The target is a two-component system response regulator from a Thermoplasmatota archaeon: MKKIIAVDDELDLLFTIKKVIEYSNDDYKVTTIDSGKKLFQQLKKETPDLILLDIMMPVENGWEIHKKIKSTPEWSRIPIIFISSVVDDTSKRTAREMGDDYLEKPFTFDDLNTKIKNVLNKIK

The starting nanobody, numbered sequentially like the target, is: QVKLEESGGGSVQAGGSLRLSCAASGHLGSYYAMGWFRQVPGKEREGVARIRGSDGSTWYADSVRDRFTISQDNAKNTVYLQMNSLKLEDTAIYYCTLLNLPNGWVTPESIVWGQGTQVTVSS

Structure prediction before any mutation:
């Protein structure tokens, strides 16, 4: 069972992402979270195999969340795929330099599925 | 726009059976799945069962495994949830759901919810 956390404040999209991922593979479990606070509470309980992280969120954006995760030793190895509707070239370069991936909204099921499988296959 | 028409549900004594049905009207793409979530007031929605349109594969929550059976009638775009050996904890509002990706895009409109059907199990 691969454990995925999806973080986004757009609740309908968040549920759609959960259903799309779980529809494509019975071995995936998606936990949906709508804030950085709830994400960190979940990470203290259980480490996921992958985080899908929206950048543009209120209170604490995805870049701030990412920095906290990567600076925390027990979480720094968790792979992250950023999801964003608007990303400038500097932000894209920053994500790539940190070894993480990104997925631009709007996206297709095939693109999402390919990125998830590529990441999860590498951590065997 | 795809719409869901739900039927079935109602009240039954513990140990009894009910059958829910859900019919999708409109065009279903190559990538679709239908199933049910349920919600007890004050709790989060939880998935119950799902069937993939492409290959007929099924999934069940552990709490209903071996008691519930999901099936489909592709000719009518209809899914059925046979609920056997019902328990008090099965009491909830059951929502039919459809995931439909006709052009492959993932949007908030990719998931469609039914209006909900009350299931009540009594001792």
């Amino acid at each position: 069972m691969k454990k995925i956390i999806a973080v986004d404040d757009e609740l309908d999209l968040l549920f759609t992402i959960k259903k799309v991922i779980e529809y494509s593979n019975d071995d995936y479990k998606v936990t949906t979270i709508d804030s950085g606070k709830k994400l960190f509470q979940q990470l203290k309980k259980e480490t996921p195999d992958l985080i899908l992280l929206d950048i543009m969120m209120p209170v604490e954006n995805g870049w701030e969340i990412h920095k906290k995760i990567k600076s925390t030793p027990e979480w720094s190895r968790i792979p992250i795929i950023f999801i964003s509707s608007v990303v400038d070239d500097t932000s894209k370069r920053t994500a790539r330099e940190m070894g993480d991936d990104y997925l631009e909204k709007p996206f297709t099921f095939d693109d999402l599925n390919t990125k998830i499988k590529n990441v999860l296959n590498k951590i065997k | 726009q795809v719409k869901l028409e739900e039927s079935g549900g109602g009240s039954v004594q513990a140990g009894g059976s009910l059958r829910l049905s859900c019919a999708a009207s409109g065009h279903l793409g190559s990538y679709y799945a239908m199933g049910w979530f349920r919600q007890v007031p004050g709790k989060e929605r939880e998935g119950v069962a799902r069937i993939r349109g492409s290959d007929g594969s099924t999934w069940y929550a552990d709490s209903v495994r071996d008691r519930f059976t999901i099936s489909q009638d592709n000719a009518k775009n209809t899914v059925y949830l046979q609920m056997n050996s019902l328990k008090l904890e099965d009491t909830a509002i059951y929502y039919c759901t459809l995931l439909n990706l006709p052009n492959g895009w993932v949007t908030p409109e990719s998931i469609v919810w039914g209006q909900g059907t009350q299931v009540t199990v009594s001792s």

All structures and binding outcomes here are computed, and none has been tested by experiment.

The first variant makes the change Y32R in the binder's CDR1, where the backbone of Tyr32 hydrogen-bonds to target Tyr23. At first pass, the prediction looks binding-neutral, and the starting design remains the baseline. Arg32 finds no steady partner, which suggests that the old bond matters little.

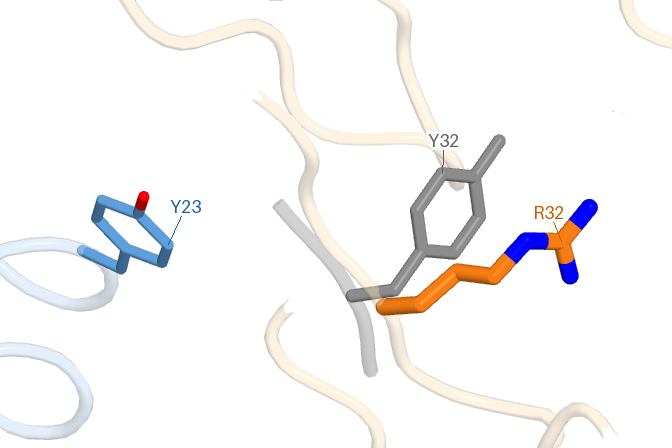
Y32R beside target Tyr23, with the old side chain gray, the new one orange and target residues blue. Throughout, dashed lines are the polar contacts of just the one model drawn; the text counts only contacts that most of the models share.

R50K+L101G alters CDR2's Arg50, which forms a salt bridge with target Asp26, and CDR3's Leu101, which rests against target Val20 and Phe109. The predicted consequence for complex formation is a loss. No reliable pose emerges, so the shorter cation, the missing leucine side chain or both could be responsible.

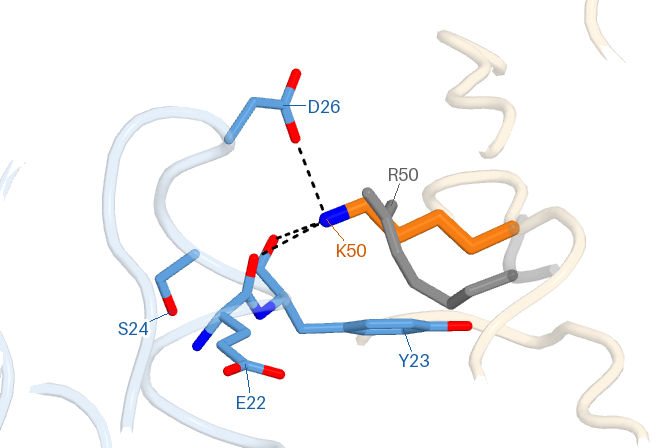
R50K with target Glu22, Tyr23, Ser24 and Asp26.

In R52Y+S110T, CDR2 gives up an arginine that lies against target Tyr23, bonds to its backbone and pairs with Asp26. CDR3's Ser110 only grazes target Thr16. Predicted binding is impaired, and the binder's placement is uncertain. Tyrosine cannot supply arginine's charge, although neither change is tested alone.

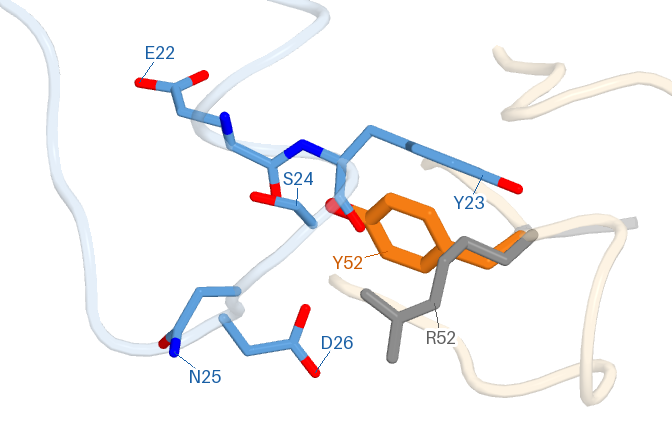
R52Y overlaid on the earlier pose, near target Tyr23 and Asp26.

L99G removes a CDR3 side chain nestled against target Lys19, Val20 and Tyr23. This variant is expected to bind more weakly than the baseline. It has no dependable pose, but glycine probably leaves a gap against the target helix and makes the loop more flexible.

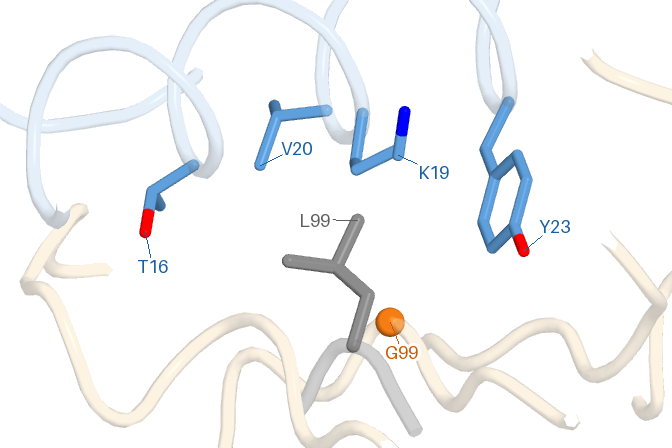
L99G with target Thr16, Lys19, Val20 and Tyr23.

G53S+L99G repeats that removal and adds a serine in CDR2, where Gly53 brushes target Tyr23. The binder's modelled grip loosens. The complex is again unresolved, and losing Leu99 may be explanation enough.

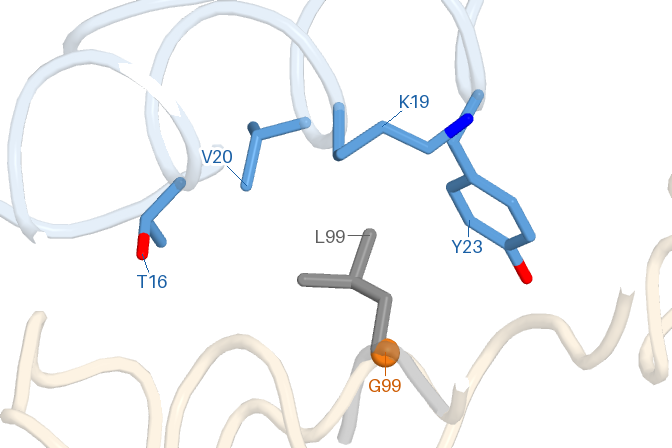
L99G overlaid on the earlier pose, near target Lys19, Val20 and Tyr23.

I111F enlarges a CDR3 residue that sits against target Thr16 and Lys19. It is predicted to enhance affinity and becomes the baseline. Phe111 keeps both contacts and also reaches target Phe15. The broader ring likely buries more of the helix, including the nonpolar stem of the lysine.

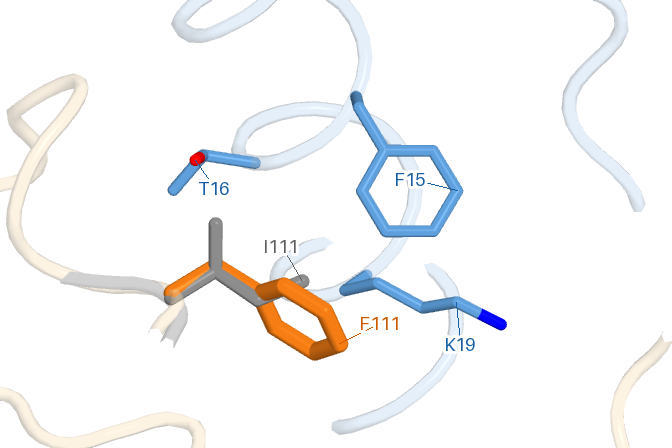
I111F with target Phe15, Thr16 and Lys19.

V106S replaces a CDR3 valine that is tucked among target Val20, Phe107 and Phe109 and shares a backbone hydrogen bond with Phe107. In the prediction, this seems to hurt binding badly. No trustworthy pose remains, plausibly because a small hydroxyl group fills this greasy site poorly and is costly to bury.

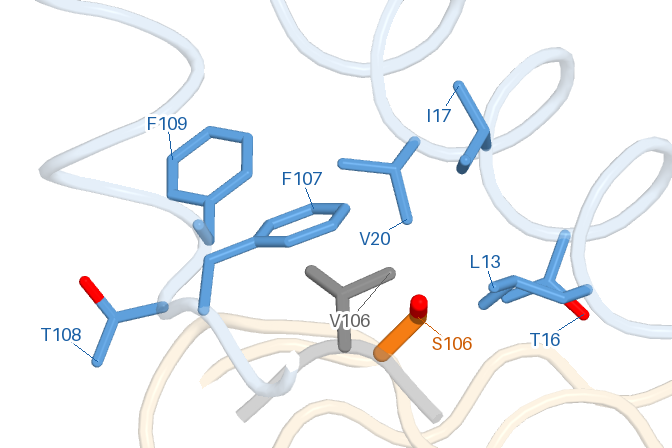
V106S overlaid on the earlier pose, among target Val20, Phe107 and Phe109.

S54G+F111T changes CDR2's Ser54, hydrogen-bonded to target Tyr23, and the ring covering target Phe15, Thr16 and Lys19. The computed effect on complex formation is a loss. Thr111 hydrogen-bonds to target Thr16, Gly54 has no stable contact, and binder Arg52 loses its salt bridge. A polar bond may not repay the lost packing, though either change could contribute.

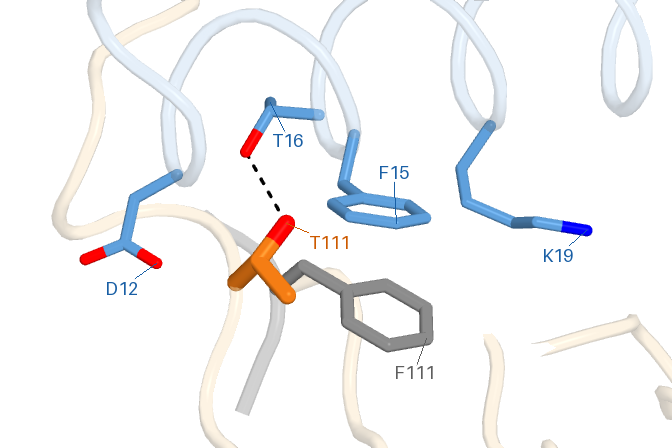
F111T with target Asp12, Phe15, Thr16 and Lys19.

W105Y puts a smaller aromatic where CDR3's Trp105 lies along the target loop of Pro106, Phe107 and Thr108. Predicted binding is improved, and the change joins the baseline. Tyr105 touches the same residues, so a single ring apparently suffices. Binder Arg50 now meets target Tyr23, while Arg52 loses its packing there and its Asp26 bridge, and binder Tyr31 leaves target Phe109. These shifts do not clearly explain the gain.

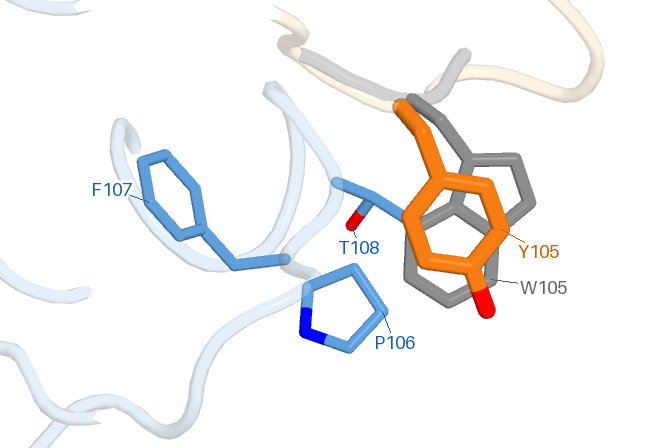
W105Y with target Pro106, Phe107 and Thr108.

F111N substitutes a small amide for the ring, which now contacts target Phe15, Lys19 and Tyr23. The variant is expected to bind far more weakly than the baseline. Asn111 touches target Thr16 and hydrogen-bonds to Lys19, which also gains contacts with binder Thr97, Leu99 and Trp113. These additions apparently cannot replace aromatic cover over the helix.

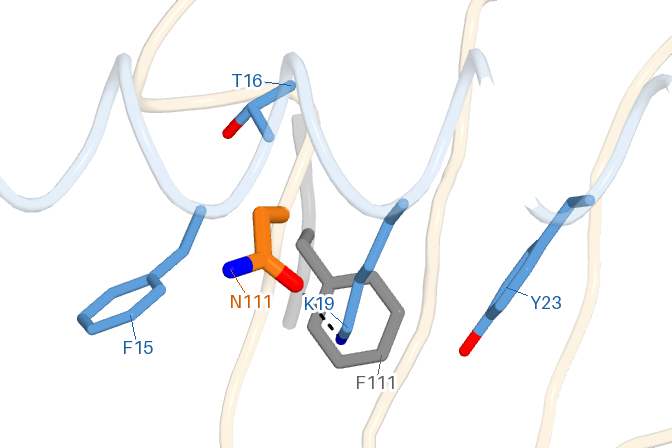
F111N with target Phe15, Thr16, Lys19 and Tyr23.

R50V shortens the CDR2 arginine that leans on target Tyr23 and pairs with Asp26. The modelled grip stays about as it was, and the baseline keeps Arg50. Val50 still touches target Tyr23, and binder Arg52 regains its bridge to Asp26, probably compensating for the missing charge.

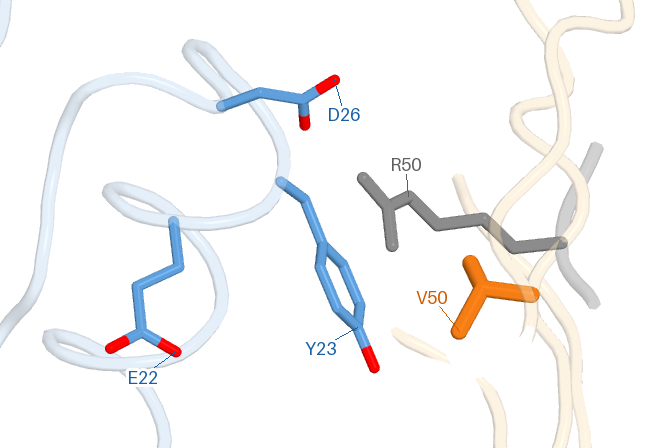
R50V with target Glu22, Tyr23 and Asp26.

F111R brings a positive charge to the ring's site against target Phe15, Lys19 and Tyr23. It is predicted to reduce affinity sharply. Without a credible pose the reason is uncertain, but lost ring packing and repulsion from target Lys19 are both plausible.

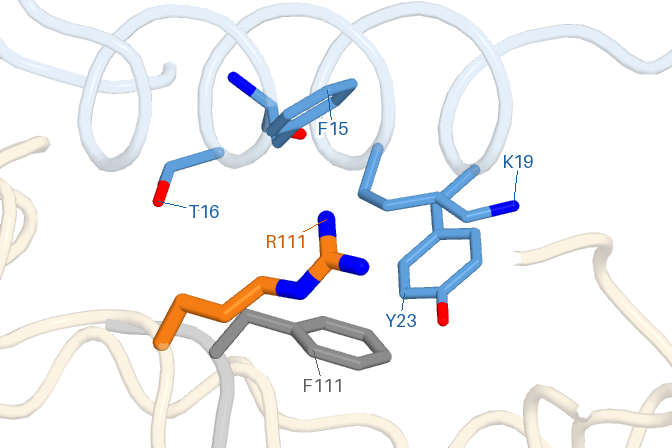
F111R with target Phe15, Thr16, Lys19 and Tyr23.

P108E replaces the CDR3 proline resting on target Asp12 and Leu13. As computed, it seems to hurt binding. Glu108 retains only the Asp12 contact, likely trading a rigid, nonpolar fit for an unfavorable meeting of negative charges.

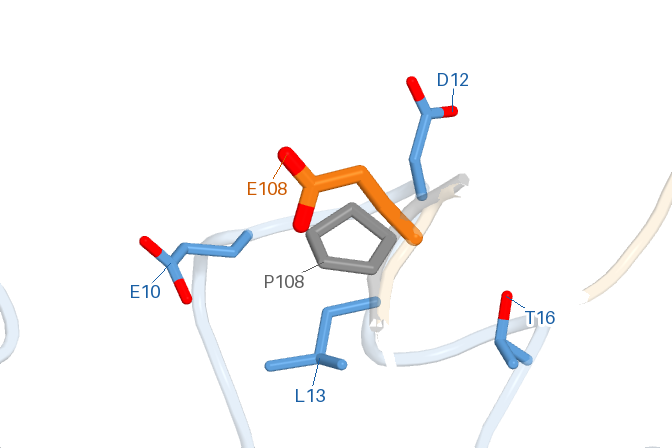
P108E with target Glu10, Asp12, Leu13 and Thr16.

Y32D+Y105S removes two binder rings: Tyr32 skims target Tyr23, Ser24 and Phe109, while Tyr105 lines target Pro106 through Thr108. The predicted result for complex formation is a large loss, with no settled pose. Uncovering the target loop is a reasonable suspect, but the new aspartate may share the blame.

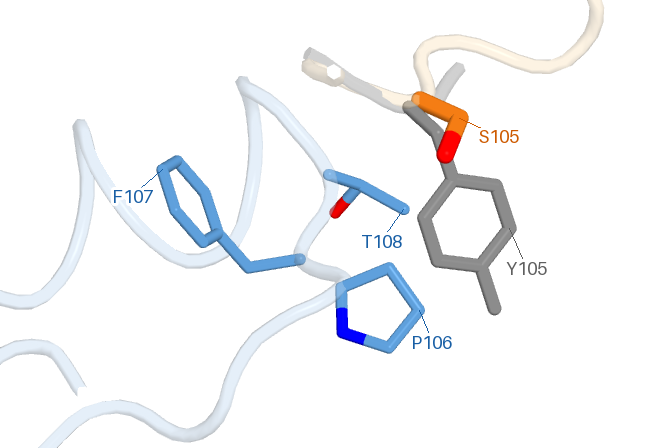
Y105S with target Pro106, Phe107 and Thr108.

Y31W+S57K changes a CDR1 and a CDR2 residue, neither steadily touching the target in the baseline. Predicted binding is improved, and both changes are carried forward. Trp31 lies against target Val20, Tyr23 and Ser24, and Lys57 forms a salt bridge with target Asp26. Binder Leu99 and Val106 also pick up target Lys19 and Ile17, respectively. The larger ring, the charge pair or both may account for the gain.

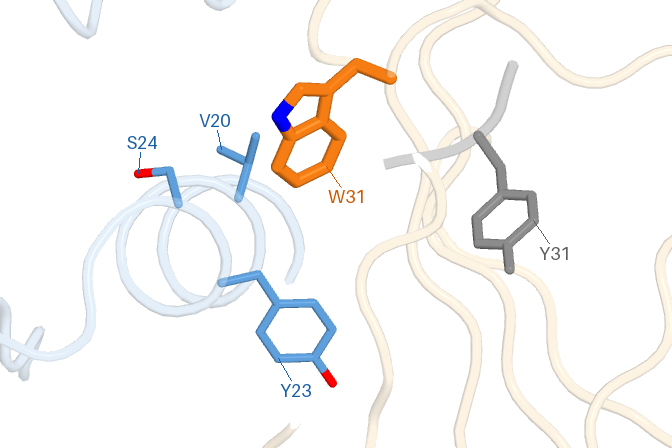
Y31W near target Val20, Tyr23 and Ser24, with the old binder overlaid on the new pose.

S30G+S110N replaces CDR1's Ser30, which has no lasting target contact, and CDR3's Ser110, which lightly touches target Thr16. Expected binding is on par with the baseline, so neither is kept. Asn110 settles against Thr16, and target Val20 gains binder Leu101 but loses Trp31, perhaps an even exchange.

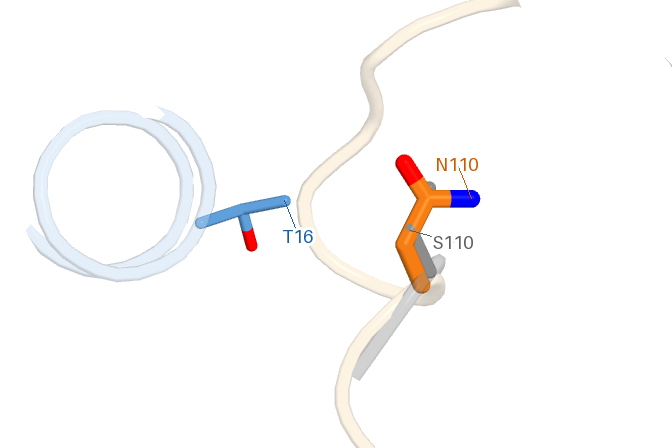
S110N with target Thr16.

S30G+S54G trims serines in CDR1 and CDR2, both now without a steady target partner. The predicted grip is essentially unchanged, and the baseline stands. Neither glycine engages the target, consistent with both positions being peripheral.

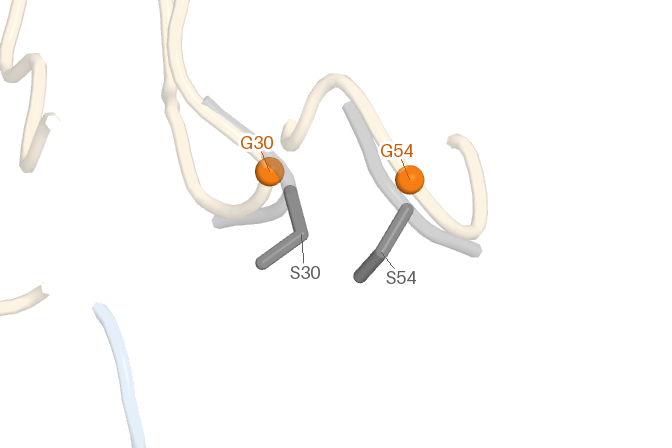
S30G+S54G, with no target residue close enough to be drawn.

The best design carries Y31W+S57K+W105Y+I111F. Its interface is modelled with confidence, and it is predicted to bind far better than the start: QVKLEESGGGSVQAGGSLRLSCAASGHLGSWYAMGWFRQVPGKEREGVARIRGSDGKTWYADSVRDRFTISQDNAKNTVYLQMNSLKLEDTAIYYCTLLNLPNGYVTPESFVWGQGTQVTVSS

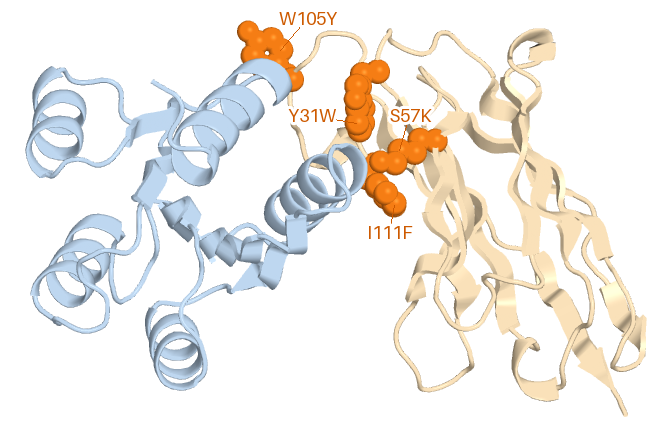
The final complex, with the target pale blue, the binder pale orange and the changed side chains as orange spheres.

The predictions favor a binder that covers the target's Asp12 to Ser24 helix and its Pro106 to Phe109 stretch with largely nonpolar side chains. In CDR3, that means leucine at 99, valine at 106, proline at 108, phenylalanine at 111 and tyrosine in preference to tryptophan at 105. Backbone hydrogen bonds from binder Gly104, Val106 and Thr107 support this packing.

Toward the helix's end, the predictions favor tryptophan at binder position 31 together with lysine at 57. Target Asp26 appears to want a positive partner from CDR2, though the residue supplying it can vary. Binder positions 30, 54 and 110 tolerate some small changes without benefit. The changes to avoid are glycine at 99, serine at 106, an acid at 108, and small polar or positive residues at 111, even when they offer a new hydrogen bond.